The starting design is a 69-residue minibinder of three helices, set against a DUF4287 domain-containing protein from Devosia.

Target sequence: MPTKPFATDKYEEPTGRDWAAWLKFAEQEKLANLSHAEIAERFGKAGVSGWWAQNLTVAFEQHIGRRLPGQVGDSFRTQVNRTVPGGREAVAARWAEAHAGTRKIGGVAIDGPATTSDTPKRSYWRITLADGSKVQVAFEPRPGDKTMVNATIDRLGSAEAIEIAKAVWKELLGKL

Starting binder sequence: DDAEDDSDLKKIHPGLDREELEQLEAKIIARGERAGARYEKADPARAARLFKRMSDLLSYLIEVRQLLQ

The predicted pose of the binder on its target:
Amino acid sequence: MPTKPFATDKYEEPTGRDWAAWLKFAEQEKLANLSHAEIAERFGKAGVSGWWAQNLTVAFEQHIGRRLPGQVGDSFRTQVNRTVPGGREAVAARWAEAHAGTRKIGGVAIDGPATTSDTPKRSYWRITLADGSKVQVAFEPRPGDKTMVNATIDRLGSAEAIEIAKAVWKELLGKL
Amino acid sequence: DDAEDDSDLKKIHPGLDREELEQLEAKIIARGERAGARYEKADPARAARLFKRMSDLLSYLIEVRQLLQ
Repeated sequence: MPTKPFATDKYEEPTGRDWAAWLKFAEQEKLANLSHAEIAERFGKAGVSGWWAQNLTVAFEQHIGRRLPGQVGDSFRTQVNRTVPGGREAVAARWAEAHAGTRKIGGVAIDGPATTSDTPKRSYWRITLADGSKVQVAFEPRPGDKTMVNATIDRLGSAEAIEIAKAVWKELLGKL
Repeated sequence: DDAEDDSDLKKIHPGLDREELEQLEAKIIARGERAGARYEKADPARAARLFKRMSDLLSYLIEVRQLLQ
């Protein structure tokens, strides 16, 4: 099923038409057959340019399934999470201790030491891997003395790497 | 162009609260509007970079809005 675009009430003011009207335009003009640049040009000829023509183009591409899951520019990102017992500080300490000596994750070397930070809302643990990918582990307090642990893996080199990363990080989170 | 550090956008995840997501949404839109204004006046090489900039920002905006739903 096509991913729903931005809220439709957010297009009328900056572009002059709501999303339903832009979808009708896109169908009438057969924009699904065109490249990204050509689609943006057609929105431009219809009176929308700059940021908002690009905005409509991306929303349309997502609507028709042309953008891959997790794609951000030329790279890919994904997330896995698990909720575990314990306060965020205790869970973050457990994670950091468990990984203090870790040199590789998923067969890829860790590039330099992990960094950590704490905010009033959550704790973080971050690494860069030798393939250039970046991982942030966030420790989110949840009711009932629980912590939701989210691993966000960014700058993956391909869509195929998403499933590999998910499997690796799901296993790591399962050991908490 | 005057590309900003996107480290804040790379931190988008389901644990962010509504206020944090709304602040990121506003930042993405503001950055996108600046890039779009510069794109309208840019020579071809700069226009290509600004085009890519806007595409990257839009990918993050889609993610933020999905989390806000």

The binder's third helix lies across the target's helical region, where Phe51, Met54, Leu57 and Leu58 cover a patch that includes target Trp51 and Gln54. Further along, it meets target Val72, Arg77 and Phe6. The end of the first helix and the following loop rest against the target's strands, while the second helix supplies salt bridges and another contact with Trp51. Binder Lys10, Lys11 and Arg65 lie near positive charges on the target: Arg155, Arg126 and Lys10, respectively.

All structures and binding outcomes described here are computational estimates, and none has been measured. Each design is made from, and compared with, the best so far, called the incumbent.

The first design changes lysine 11 to methionine, leucine 58 to lysine and tyrosine 60 to proline. Predicted binding is down, and the starting design remains the incumbent. Previously, binder Lys11 rested on target Gln136, Leu58 on Trp51, Gln54, Asn55 and Val58, and Tyr60 on Val72 and Arg77. The variant cannot be placed reliably on the target, so its contacts are unknown. A charge in a packed site and a proline within a helix are both plausible liabilities, but their effects cannot be separated.

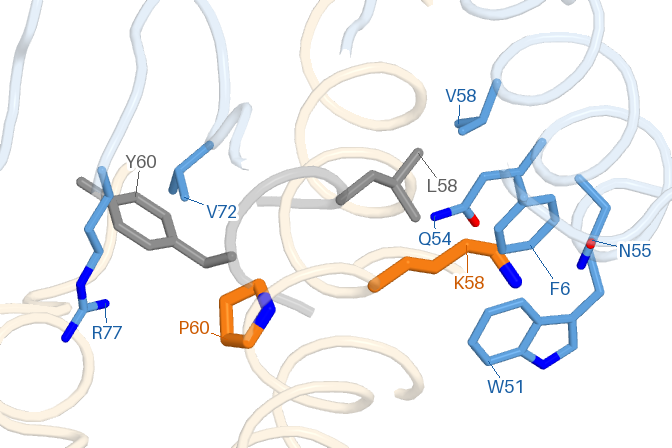
Leucine 58 to lysine and tyrosine 60 to proline near target Trp51, Val58, Val72 and Arg77, with old side chains gray, new ones orange and target residues blue. Only one of the repeated predictions is pictured each time, with dashes for its possible hydrogen bonds; the description keeps to bonds found in a majority of the models.

The lysine 11 to arginine variant is predicted to bind the target about as well, and is not kept. The arginine gives up the packing on target Gln136 and still sits close to Arg126. Exchanging one positive side chain for another presumably leaves the repulsion in place.

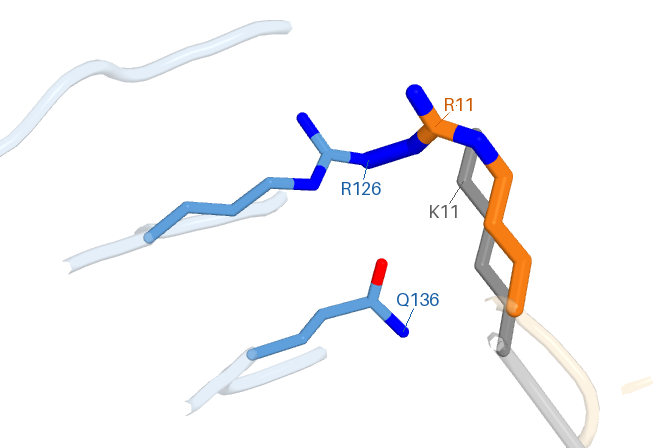
Lysine 11 to arginine, with target Arg126 and Gln136.

With leucine 58 to methionine and arginine 65 to tyrosine, the binder is expected to bind more tightly than the incumbent, and both substitutions are carried forward. Met58 touches the same four target residues as the leucine. Near the end of the third helix, Tyr65 keeps the contact with target Phe6 and adds packing on Thr8, Lys10 and Tyr11. Replacing a positive charge beside that lysine with a neutral ring could account for the gain, although neither substitution is tested alone.

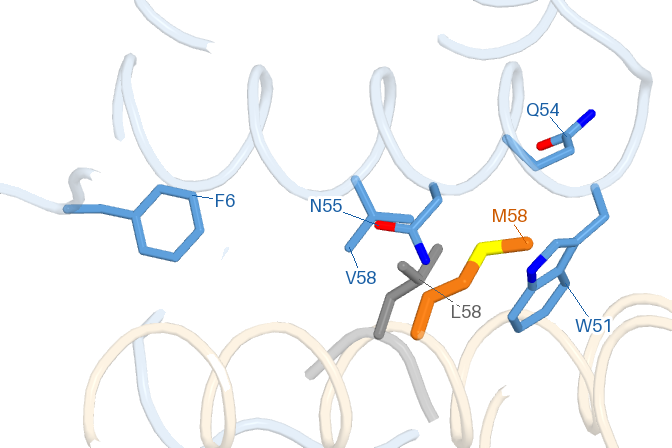
Leucine 58 to methionine, with target Phe6, Trp51, Gln54, Asn55 and Val58.

For serine 59 to glutamine, computed binding is down, so the serine stays. From the third helix, Ser59 only grazes target Val58, Arg67, Gln71 and Val72, whereas the glutamine packs on Val72 and forms a hydrogen bond with Gln62. These apparently useful contacts do not explain the loss. The longer side chain may fit poorly among so many neighbors.

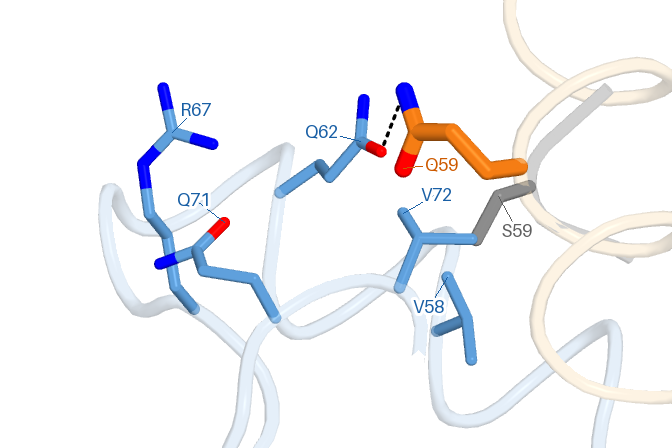
Serine 59 to glutamine, with target Val58, Gln62, Arg67, Gln71 and Val72.

The design combining glutamate 33 to valine with tyrosine 60 to phenylalanine is predicted to bind far worse, and is discarded. In the incumbent, Glu33 lies against target Trp51 and Tyr60 against Val72, but the variant yields no dependable bound arrangement. Valine is less favorable in a helix than glutamate, and phenylalanine lacks the tyrosine's hydrogen-bonding hydroxyl. Either change, or both, could be responsible.

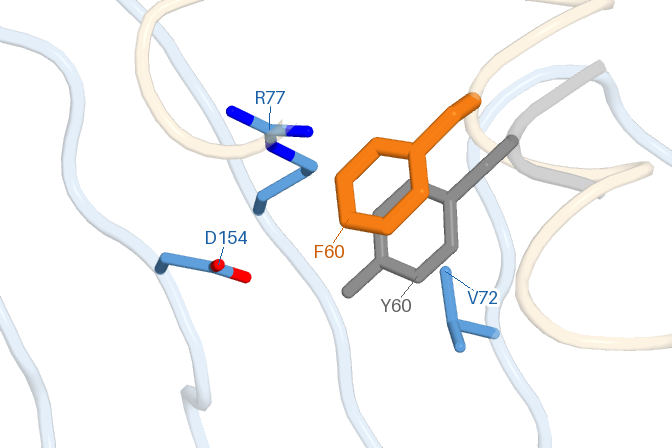
Tyrosine 60 to phenylalanine, with target Val72, Arg77 and Asp154.

Changing glutamine 66 to asparagine gives tighter modelled binding than the incumbent, and the substitution is adopted. Near the binder's C-terminus, the shorter amide still packs on target Phe6 but loses the hydrogen bond to the backbone of Lys4. Elsewhere, binder Tyr60 regains a contact with target Arg77. The helix may settle a little differently, though the local contacts offer no clear reason for the improvement.

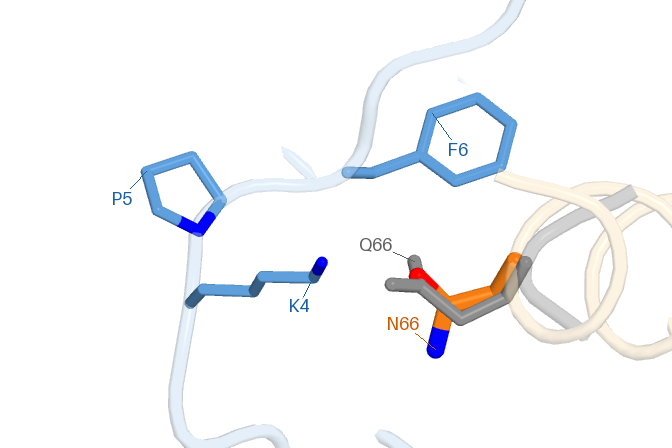
Glutamine 66 to asparagine, with target Lys4, Pro5 and Phe6.

With methionine 58 to alanine, predicted binding is up by a large margin, and this design becomes the incumbent. The methionine touched target Trp51, Gln54, Asn55 and Val58, and the alanine still reaches the last three with a single methyl group. Binder Phe51 gains packing on target Ala37 and Ala40, and His13 a hydrogen bond to Tyr124, while Ser55 and Asp56 lose hydrogen bonds. A reasonable inference is that the long side chain crowded the center of the interface, and that alanine, which also favors helices, lets the third helix seat better.

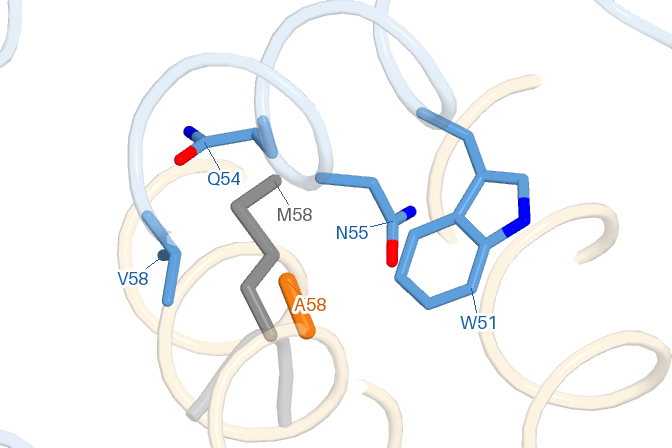
Methionine 58 to alanine, with target Trp51, Gln54, Asn55 and Val58.

The variant carrying lysine 10 to methionine, lysine 11 to asparagine and glycine 36 to glutamate is expected to bind better, and all three are retained. The lysines had placed positive charges near target Arg155 and Arg126. Met10 now packs on Lys134, Val135, Gln136, Thr152 and Asp154 in the target's strands and makes a backbone hydrogen bond to Gln136, which Asn11 also hydrogen-bonds. In the second helix, where glycine made no lasting contact, Glu36 rests on target Gly50 and Trp51 and bonds to the Gly50 backbone. Reduced repulsion, added packing and a steadier helix may all contribute, in unknown shares.

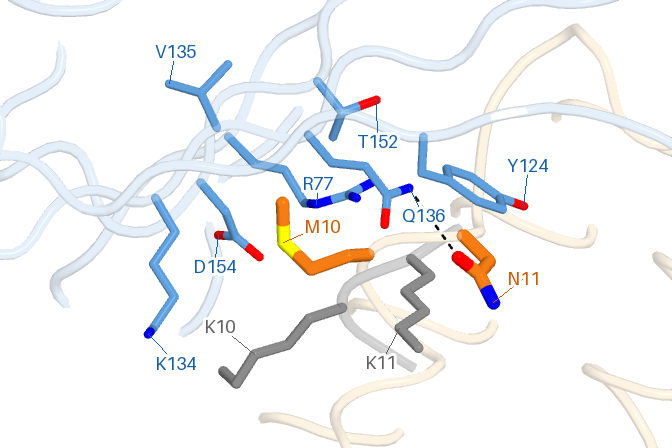
Lysine 10 to methionine and lysine 11 to asparagine, with target residues including Lys134, Val135, Gln136, Thr152 and Asp154.

After glutamate 36 to glutamine, the binder is modelled to bind about as tightly as the incumbent, which keeps its place. The glutamine packs on the same target residues, while its hydrogen bond goes to the backbone of Trp51 instead of Gly50. This suggests that the position does not need a negative charge.

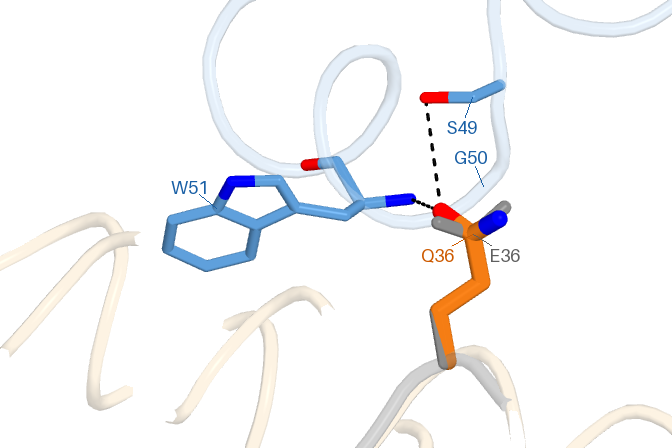
Glutamate 36 to glutamine, with target Ser49, Gly50 and Trp51.

For glutamate 33 to glutamine, predicted binding is flat, and the glutamate is retained. By now Glu33 only brushes target Trp51, and the glutamine packs against it without evident benefit. Charge seems unimportant here too, although this conservative exchange does not settle whether the earlier valine was harmful.

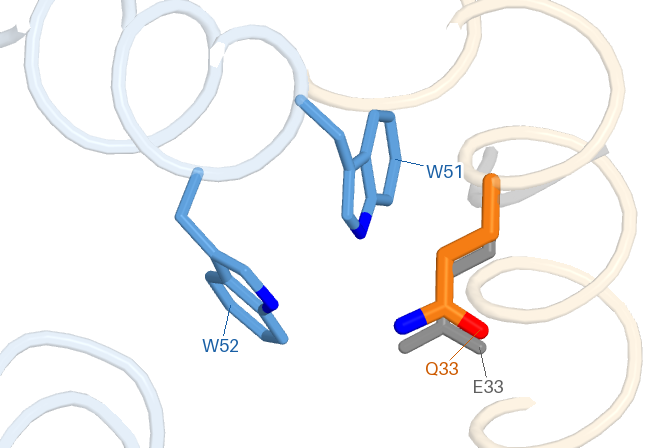
Glutamate 33 to glutamine, with target Trp51 and Trp52.

The alanine 58 to valine variant is computed to bind about equally well, so alanine stays. In the incumbent, Ala58 touches target Trp51, Asn55 and Val58. The valine adds Gln54, while binder Leu61 loses its contact with target Trp52. The site appears to have room for a short branched side chain, consistent with methionine's length having been the drawback.

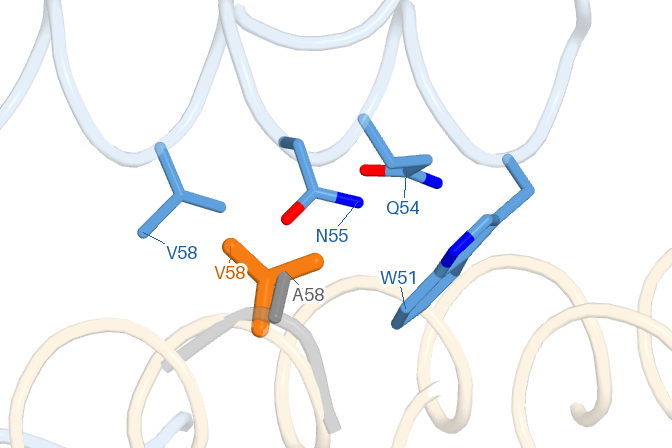
Alanine 58 to valine, with target Trp51, Gln54, Asn55 and Val58.

Changing isoleucine 62 to lysine leaves expected binding about level with the incumbent, and is not adopted. The lysine preserves the isoleucine's packing on target Phe6, Val58 and Ala59 and adds a hydrogen bond to Gln62, while binder His13 loses its contacts with target Ala138 and Glu140. The lysine's hydrocarbon stem can probably stand in for isoleucine while its charged tip finds a polar partner.

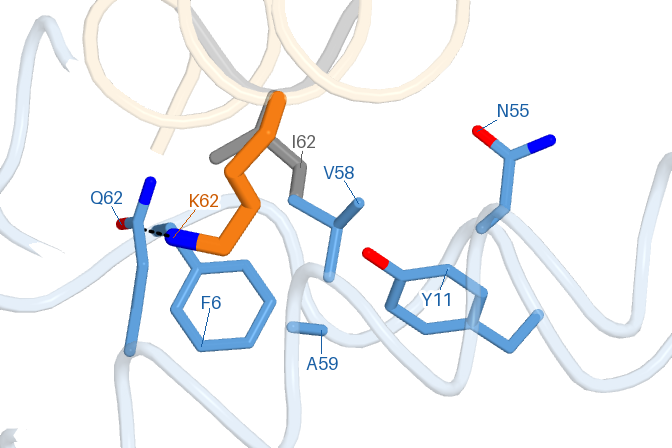
Isoleucine 62 to lysine, with target residues including Phe6, Val58, Ala59 and Gln62.

With asparagine 11 to phenylalanine, serine 55 to glutamine and glutamine's shorter relative asparagine 66 to glutamate, predicted binding is flat, and none is carried forward. Phe11 trades the hydrogen bond to target Gln136 for packing on Arg126, Lys134, Val135 and Gln136. Gln55 gives up a hydrogen bond to target Arg67 and rests on His36. Glu66 leaves target Phe6, forming salt bridges with Lys4 and Arg67 and a hydrogen bond with Gln62. The substitutions may each be neutral, or their gains and losses may cancel.

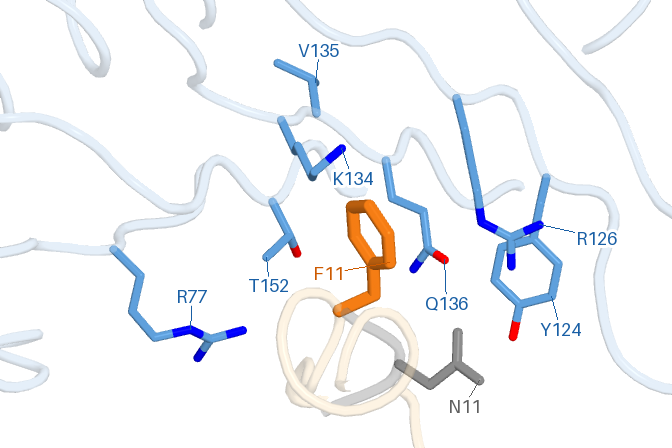
Asparagine 11 to phenylalanine, with target residues including Arg126, Lys134, Val135 and Gln136.

The glutamine 69 to methionine variant is predicted to bind about as well, and the incumbent stands. This terminal residue goes from skimming target Ala7 to packing on Pro5, Phe6 and Ala7, while binder Ile62 loses touch with Phe6. Chain ends are often mobile, which may limit the value of contacts made there.

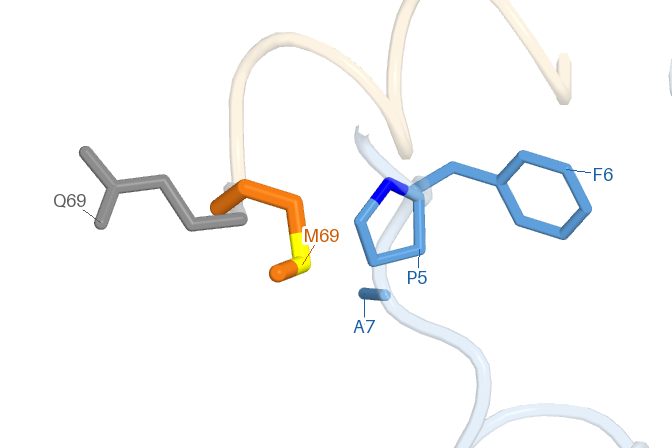
Glutamine 69 to methionine, with target Pro5, Phe6 and Ala7.

With glutamate 63 to aspartate and tyrosine 65 to serine, the binder is expected to bind about as tightly as the incumbent, and neither substitution is kept. Asp63 preserves the salt bridge to target Arg77, though not the packing against it. Ser65 abandons the tyrosine's contacts with target Phe6 and Lys10 and only grazes Ala7. The ring therefore seems dispensable in this setting, and any earlier benefit at this position may have come from removing the arginine.

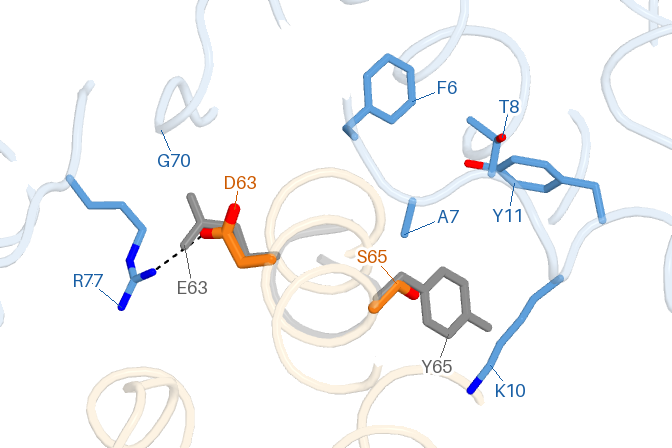
Tyrosine 65 to serine and glutamate 63 to aspartate, with target residues including Phe6, Ala7, Lys10 and Arg77.

The best design overall carries Met10, Asn11, Glu36, Ala58, Tyr65 and Asn66. It is predicted to bind far better than the starting design, and its interface is modelled with confidence.

Final binder sequence: DDAEDDSDLMNIHPGLDREELEQLEAKIIARGERAEARYEKADPARAARLFKRMSDLASYLIEVYNLLQ

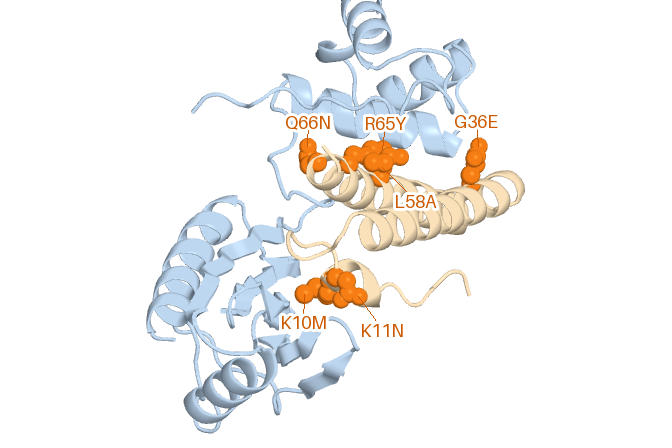
The final complex, with the target pale blue, the binder pale orange and the side chains that differ from the start shown as orange spheres.

The predictions favor a third helix that fits closely against the target's helical region, with hydrophobic Phe51, Met54, Leu57 and Leu61 covering the surface around target Trp51, Trp52 and Gln54. The clearest preference is for a small nonpolar side chain, alanine or valine, at binder position 58. Serine is preferred to glutamine at 59, as is asparagine at 66. An acidic residue at 63 pairs with target Arg77, and a hydrocarbon stretch at 62 covers target Val58 and Ala59. Tyr60, which in the final model packs on target Val72 and Arg77 and hydrogen-bonds to Asp154, is prudent to keep, although it was never changed alone.

Against the target's strands, the favored design offers methionine at binder position 10, an uncharged residue at 11, and salt bridges from Asp17 and Glu20 to target Lys121 and Arg122. Glutamate and glutamine serve about equally at binder positions 33 and 36. The predictions argue against long side chains at 58 and 59 and, more tentatively because those changes came in groups, against positive charges at 10, 11 and 65 or a proline within the third helix.